Shaping a minibinder for the tRNA-binding domain of a phenylalanine–tRNA ligase

An arginine sits on a loop of the target, offering a partner a positive charge, hydrogen bond donors and a long side chain to lean against. Around it lies a site rich in loops and lysines, part of the tRNA-binding domain of the phenylalanine–tRNA ligase beta subunit from Chlamydia abortus. Our binder is a helical miniprotein of 70 residues. Nothing here is measured: all structures and outcomes are computed predictions.

Target sequence: SSSFSSIITAKIIQTLPHPNADKLVVATLFDGKQEHQVVCGAPNCRPDIIVPLALPGAKLHDHEGNPYTIKKSKLRGIESQGMCCGADELGFSHLQKTERGLFEFPANTPLGESAC

Starting binder: EKRRKEKLKRAKKVFKEQLKKELGFTDDEIDDIFGNGQSFDDYSEDDLLSAYYRLPEAFDDPDAIKEILA

In the starting model, that arginine, target Arg76, meets binder Leu23, Gly24, Phe25 and Glu29. The binder's third helix runs along target Tyr68 to Ser73 and reaches Arg100. Each mutant is compared with the parent, meaning the best design so far. Substitutions are always in the binder, and the residues they contact are always the target's.

For Leu49→Ile, Glu57→His and Ala70→Gly together, predicted binding is far lower. Leu49 rests against target Tyr68, whereas isoleucine only grazes Asp62. His57 keeps Ala42 and Arg100 as neighbours and gains a hydrogen bond to Glu89, but loses Pro43 and its backbone hydrogen bond to Arg100. Gly70 gives up Glu64 and merely brushes His63. Binder Asp32 also loses its salt bridge to Lys74, so the damage may be spread widely.

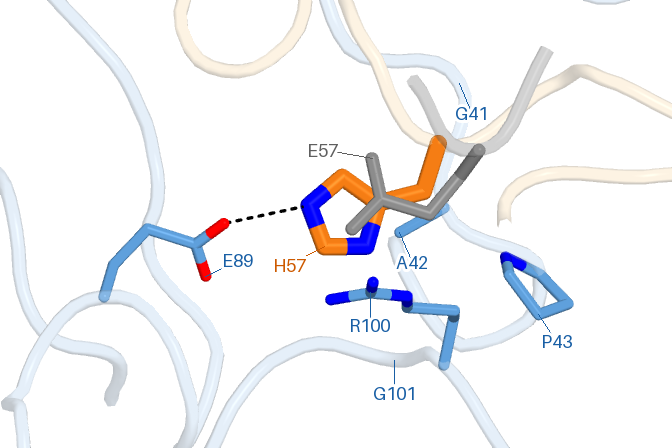
Glu57→His, with the old side chain gray, the new one orange, and target residues including Ala42, Glu89 and Arg100 blue. The close-ups each come from a single predicted structure, whose polar contacts are dashed; the text goes by what most predictions agree on, which may be fewer bonds.

The mutant with Phe34→Glu, Glu57→Lys and Asp60→Ile is set against the parent, and its predicted binding is much worse. It cannot be placed reliably, so we reason from the old contacts. Phe34 lies against target Lys71 and Ser73, Asp60 pairs with Lys23, and Glu57 sits beside Arg100, where a lysine could be repelled.

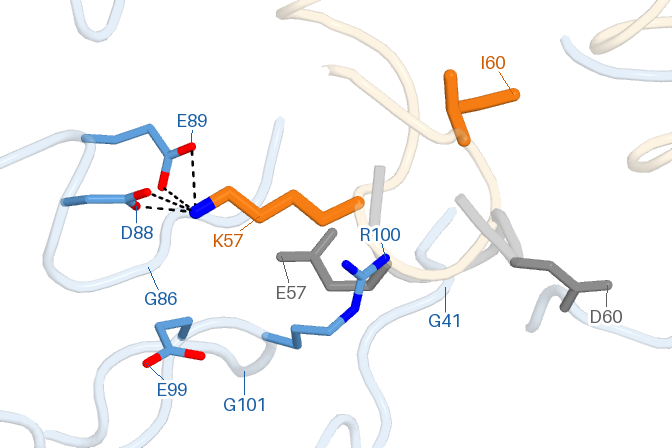
Glu57→Lys and Asp60→Ile, with target Asp88, Glu89, Glu99 and Arg100.

Here the binder carries Asp47→Ala, Phe59→Met and Lys66→Glu, and is predicted to underperform the parent badly. No dependable bound structure emerges. Alanine cannot keep the salt bridge from Asp47 to target Lys71, while the other changes may disturb Phe59's backbone hydrogen bond to Arg100 and Lys66's contact with His63.

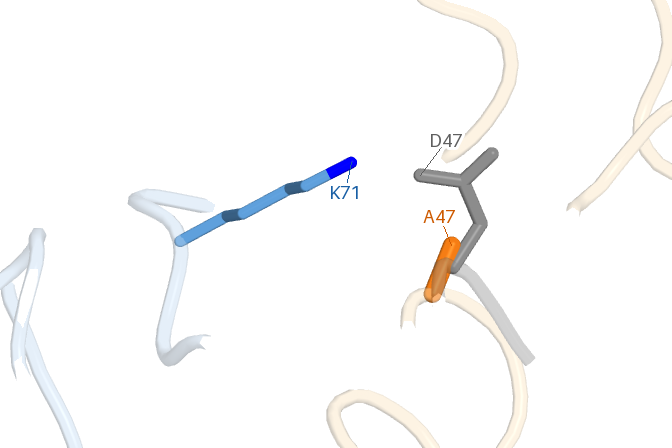
Asp47→Ala, overlaid on the parent's pose beside target Lys71.

Introduced into the parent, Asp32→Thr, Arg54→Leu and Glu57→Ile produce a large loss in predicted binding. The new contacts are uncertain. Threonine lacks the charge that pairs Asp32 with target Lys74, and leucine cannot reproduce Arg54's hydrogen bonds to Ser73 and the Lys71 backbone. Isoleucine also removes an acid beside Arg100.

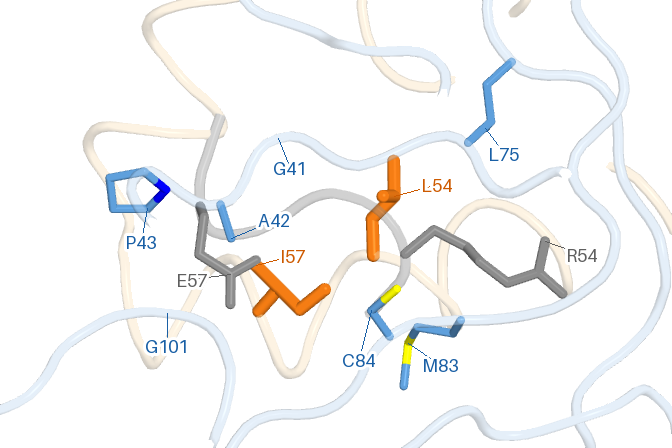
Arg54→Leu and Glu57→Ile, with target Ala42, Pro43, Leu75 and Met83.

Carrying Ile33→Val alone, the binder is severely impaired in predicted binding. Ile33 bonds backbone to backbone with target Lys74 and lays its side chain on Leu75. Valine is just one carbon smaller, yet the mutant has no trustworthy placement. A poorer fit against Leu75 is plausible, though the contacts hardly explain so large an effect.

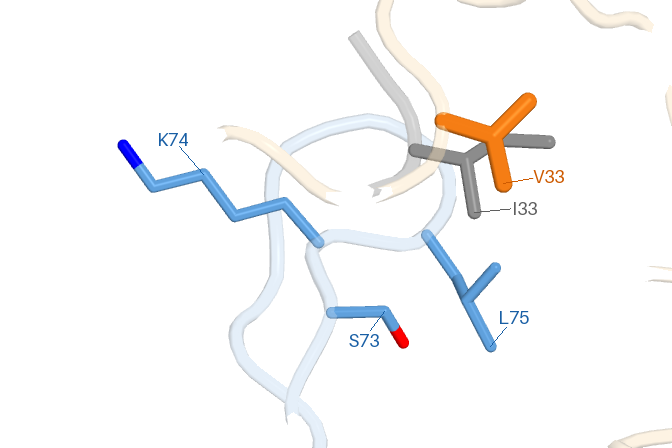
Ile33→Val beside target Ser73, Lys74 and Leu75.

For Leu55→Phe, Pro56→Ile and Phe59→Met, computed binding is much lower. The complex is left ill defined. In the parent, Leu55 nestles against target Leu24 and Leu75, where an aromatic ring might be too bulky. Pro56 has no lasting contact and Phe59 bonds through its backbone, but neither substitution can be cleared of blame.

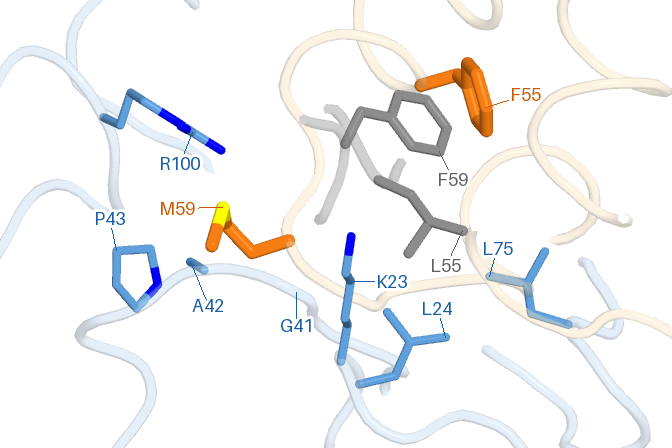
Leu55→Phe and Phe59→Met on the parent's pose, with target Leu24, Leu75 and Arg100.

The mutant with Gly24→Leu, Asp47→Glu and Ser50→Leu is judged far worse than the parent in predicted binding. Its position on the target is unresolved. Leucine cannot make Ser50's hydrogen bonds to the backbone of target Thr69 and Lys71, and replacing Gly24 may strain the loop that bonds to Arg76. Glu47 keeps the charge facing Lys71 but changes its reach.

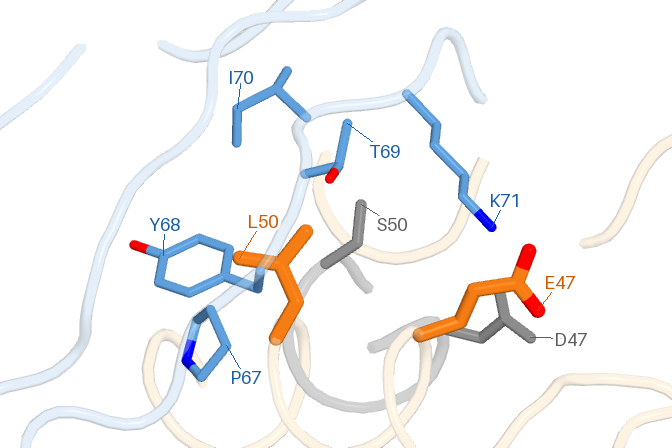
Asp47→Glu and Ser50→Leu on the parent's pose, along target Pro67 to Lys71.

This time the binder carries Tyr53→Glu, Phe59→Arg and Leu69→Phe, and falls far short of the parent in modelled binding. Without a reliable complex, we can only suspect charge repulsion: Glu53 replaces a ring lying against target Asp62 and Tyr68, and Arg59 arrives near Arg100. Leu69 has no consistent contact to lose.

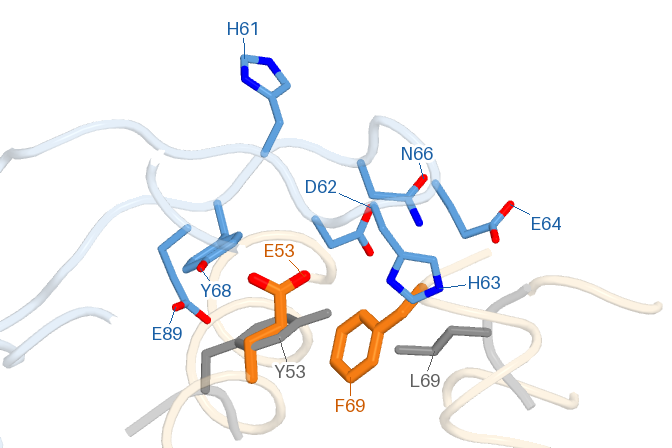
Tyr53→Glu and Leu69→Phe on the parent's pose, with target Asp62, His63, Tyr68 and Glu89.

Placed in the parent, Ile33→Leu, Asp46→Thr and Leu55→Met cause a steep drop in predicted binding. The mutant finds no convincing seat. Ile33 and Leu55 both touch target Leu75, so reshaping them may spoil a shared hydrophobic patch. Asp46's packing against Tyr68 and hydrogen bonds with Thr69 are also at risk.

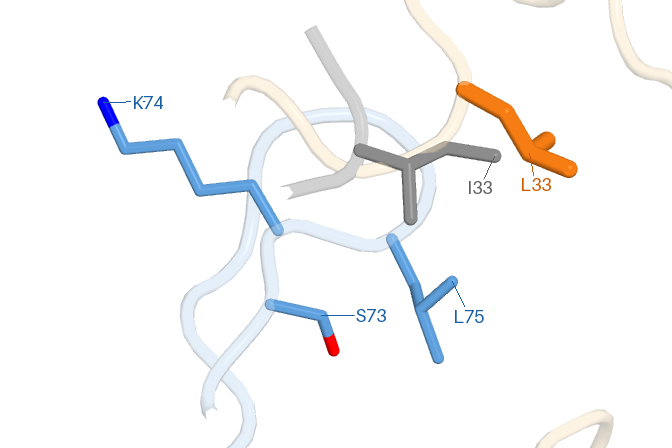
Ile33→Leu beside target Ser73, Lys74 and Leu75.

With Glu29→Ile alone, the binder is expected to bind far less well than the parent. Glu29 both lies against target Arg76 and forms a salt bridge with it. The new arrangement is uncertain, but isoleucine cannot pair with a charge, which suggests that hydrophobic contact is not enough here.

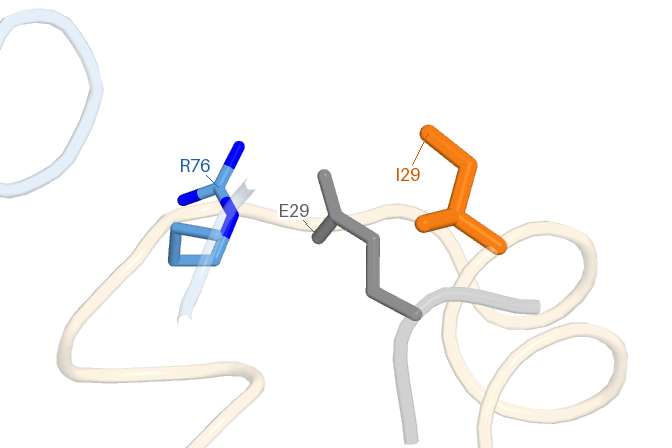
Glu29→Ile, overlaid on the parent's pose beside target Arg76.

For Tyr53→His, Pro56→Lys and Glu57→Asp, predicted binding is higher. His53 stays against target Tyr68, trades Asp62 for Met83, and hydrogen bonds to Glu89. Lys56 forms a salt bridge with that same glutamate, where proline had no steady partner. The shorter Asp57 lets go of Pro43, keeps its contacts with Ala42 and Arg100, and adds a hydrogen bond to the Gly101 backbone.

Engaging Glu89 may help, although His57 also reaches it in the first mutant, which fares poorly. No substitution can take sole credit, and all three pass into the new parent.

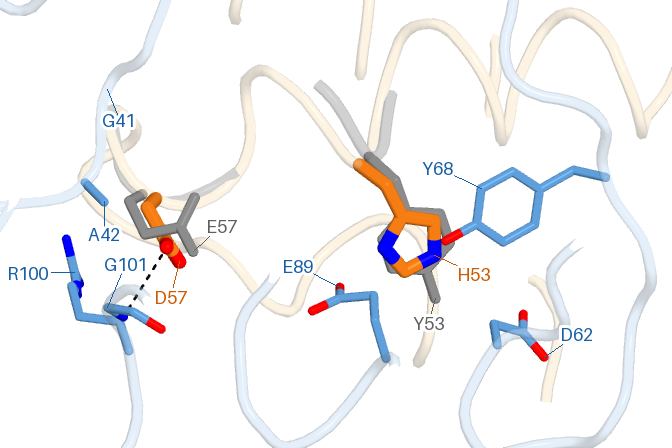
Tyr53→His and Glu57→Asp, with target Ala42, Tyr68, Glu89, Arg100 and Gly101.

The Pro62→Glu mutant is compared with this new parent, and its predicted binding is far worse. Pro62 now rests against target Arg100. An acid might seem a natural partner for arginine, yet no clear binding mode results. Perhaps the proline's rigid ring shapes the binder loop as well as supplying contact.

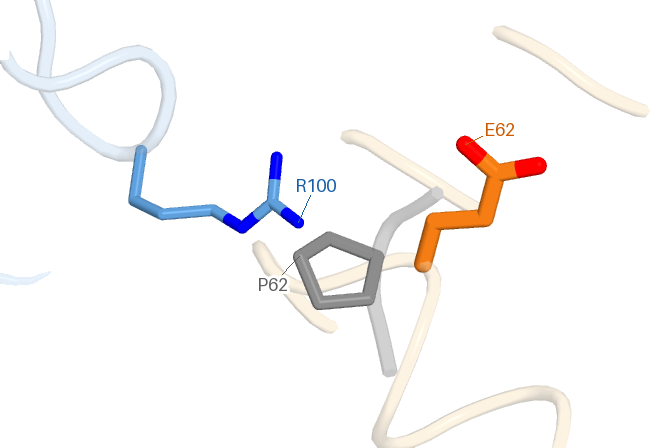
Pro62→Glu beside target Arg100.

Here the binder carries Asp46→Tyr, Asp47→Lys and Asp57→Leu, and trails the parent by a wide margin in computed binding. Its placement is unreliable. The changes remove the carboxylates that bond to target Thr69 and the Gly101 backbone, and could turn the attraction between position 47 and Lys71 into repulsion.

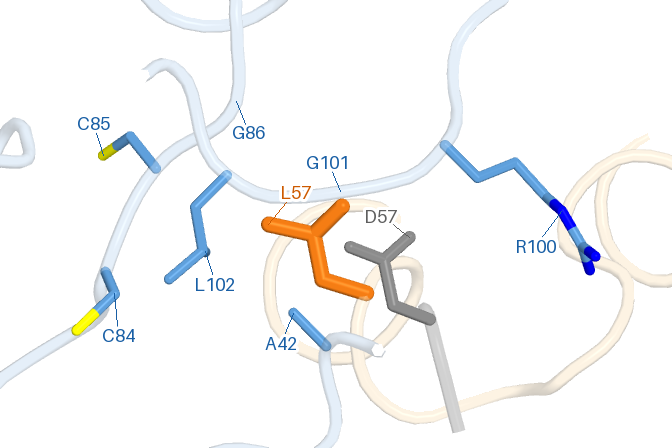
Asp57→Leu, with target Ala42, Cys85, Arg100 and Gly101.

Introduced together, Phe25→Ile, Asp32→Arg and Ser50→Gln produce a heavy loss in predicted binding. Again only the old contacts can guide us. Phe25's ring covers target Leu75 and Arg76, Arg32 would face the like charge of Lys74, and glutamine may be too long where Ser50 meets the Thr69 backbone.

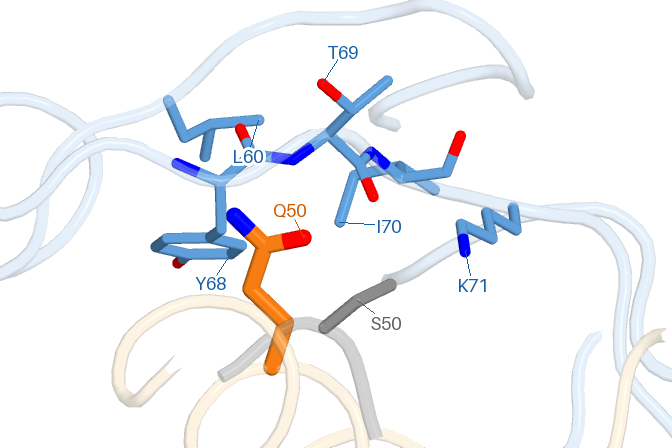
Ser50→Gln on the parent's pose, with target Leu60 and Tyr68 to Lys71.

Carrying Phe59→Tyr, the binder is greatly impaired in modelled binding. Phe59 bonds to target Arg100 through its backbone, whereas Tyr59 scarcely reaches it. Binder Pro62 also loses Arg100 and binder Leu23 loses Leu24, although Arg54 gains a hydrogen bond to the target's Gly82 backbone. The added hydroxyl appears to shift the loop, so a side chain can matter even when the backbone makes the contact.

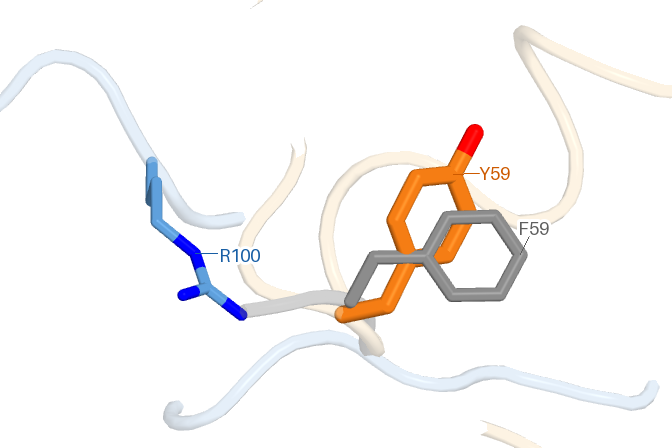
Phe59→Tyr beside target Arg100.

For Arg54→Lys, predicted binding is higher. Lysine preserves the positive charge and the hydrogen bonds to target Ser73 and the Lys71 backbone, and adds one to the Gly82 backbone. It stays against Met83 while exchanging packing on Leu75 for Ser73. Its compact amino group may fit among these oxygens better than arginine's broad tip.

Elsewhere, binder Asp46 gains a salt bridge to Lys71 and the backbone of binder Asp60 bonds to Arg100, though binder Glu45 comes close to the similarly charged Asp62. Lys54 is carried forward in the parent.

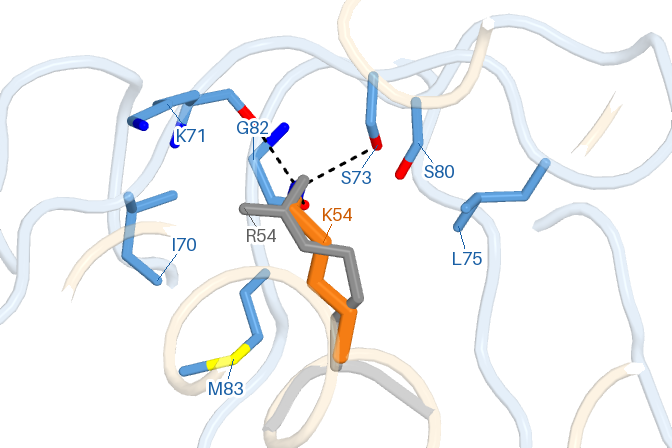
Arg54→Lys, with target Lys71, Ser73, Leu75, Gly82 and Met83.

The Phe34→Ser mutant is weighed against the updated parent, and its predicted binding is worse. The ring spans target Lys71 and Ser73, while serine only skims Lys72. Binder Leu23 and Lys54 lose their packing against Leu24 and Ser73, respectively. A new hydrogen bond from binder Arg4 to Asn66 and the separation of Glu45 from target Asp62 apparently do not repay the lost packing.

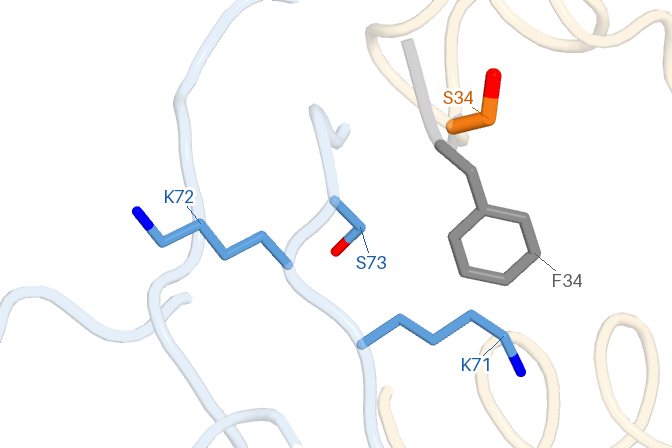
Phe34→Ser beside target Lys71, Lys72 and Ser73.

Here the binder carries Glu29→Asp, Ile33→Ala and Leu49→Ala, and is predicted to underperform the parent severely. Asp29 retains its packing and salt bridge with target Arg76. Ala33 keeps the backbone bond to Lys74 but loses Leu75, and Ala49 keeps Tyr68 but loses Asp62. Binder Leu23 also loses Leu24 and its bond to Arg76, and Asp32 its salt bridge to Lys74. Shortening these side chains together seems to loosen their neighbours too.

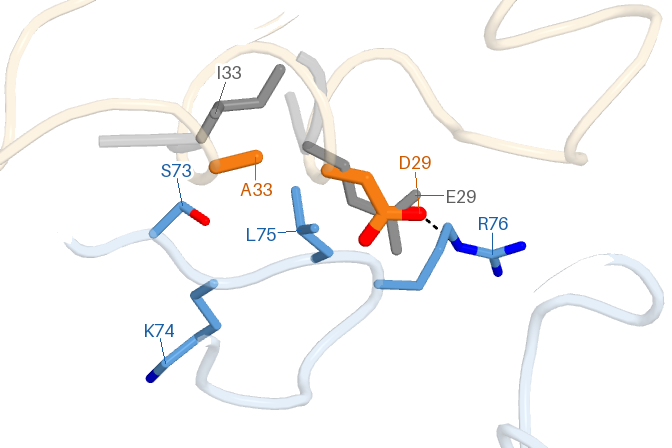
Glu29→Asp and Ile33→Ala, along target Ser73 to Arg76.

The best design overall combines Tyr53→His, Arg54→Lys, Pro56→Lys and Glu57→Asp, all in the third helix. Its predicted binding is far better than that of the starting binder, and its interface is modelled with confidence.

Final binder: EKRRKEKLKRAKKVFKEQLKKELGFTDDEIDDIFGNGQSFDDYSEDDLLSAYHKLKDAFDDPDAIKEILA

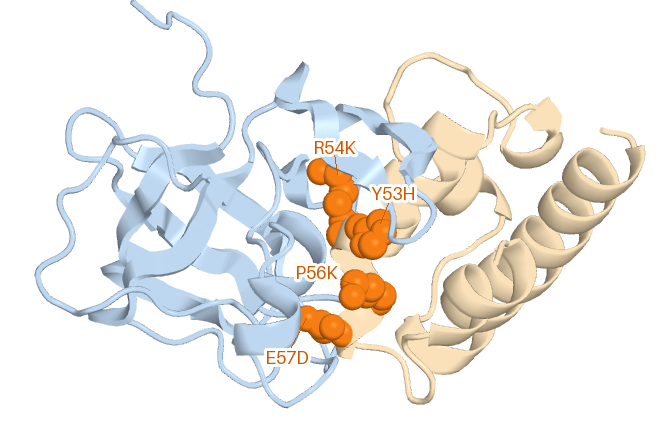
The whole final complex, with the target pale blue, the binder pale orange and the side chains that differ from the start as orange spheres.

The predictions favor a binder that meets this target's basic residues with acids: Glu29 at target Arg76, Asp32 at Lys74, Asp46 and Asp47 at Lys71, and Glu22 and Asp60 at Lys23. Of these, only Glu29 is tested alone. They also favor closely fitted hydrophobic side chains, with binder Phe25, Ile33 and Leu55 around target Leu75, Phe34 against Lys71 and Ser73, and Leu49 on Tyr68.

Along the third helix, the preference is for polar groups of suitable reach. Lys54, which bonds to the target backbone, has the most direct support. His53 and Lys56 facing Glu89, together with Asp57 at Gly101, are favored as a set, and small Ser50 stays against the Thr69 backbone. Near target Arg100, the predictions favor keeping Phe59 and Pro62. They argue against removing or reversing the paired acidic charges, trimming the hydrophobic contacts, or assuming that a conservative substitution is harmless, since valine at binder position 33 and tyrosine at 59 each carry a large predicted cost.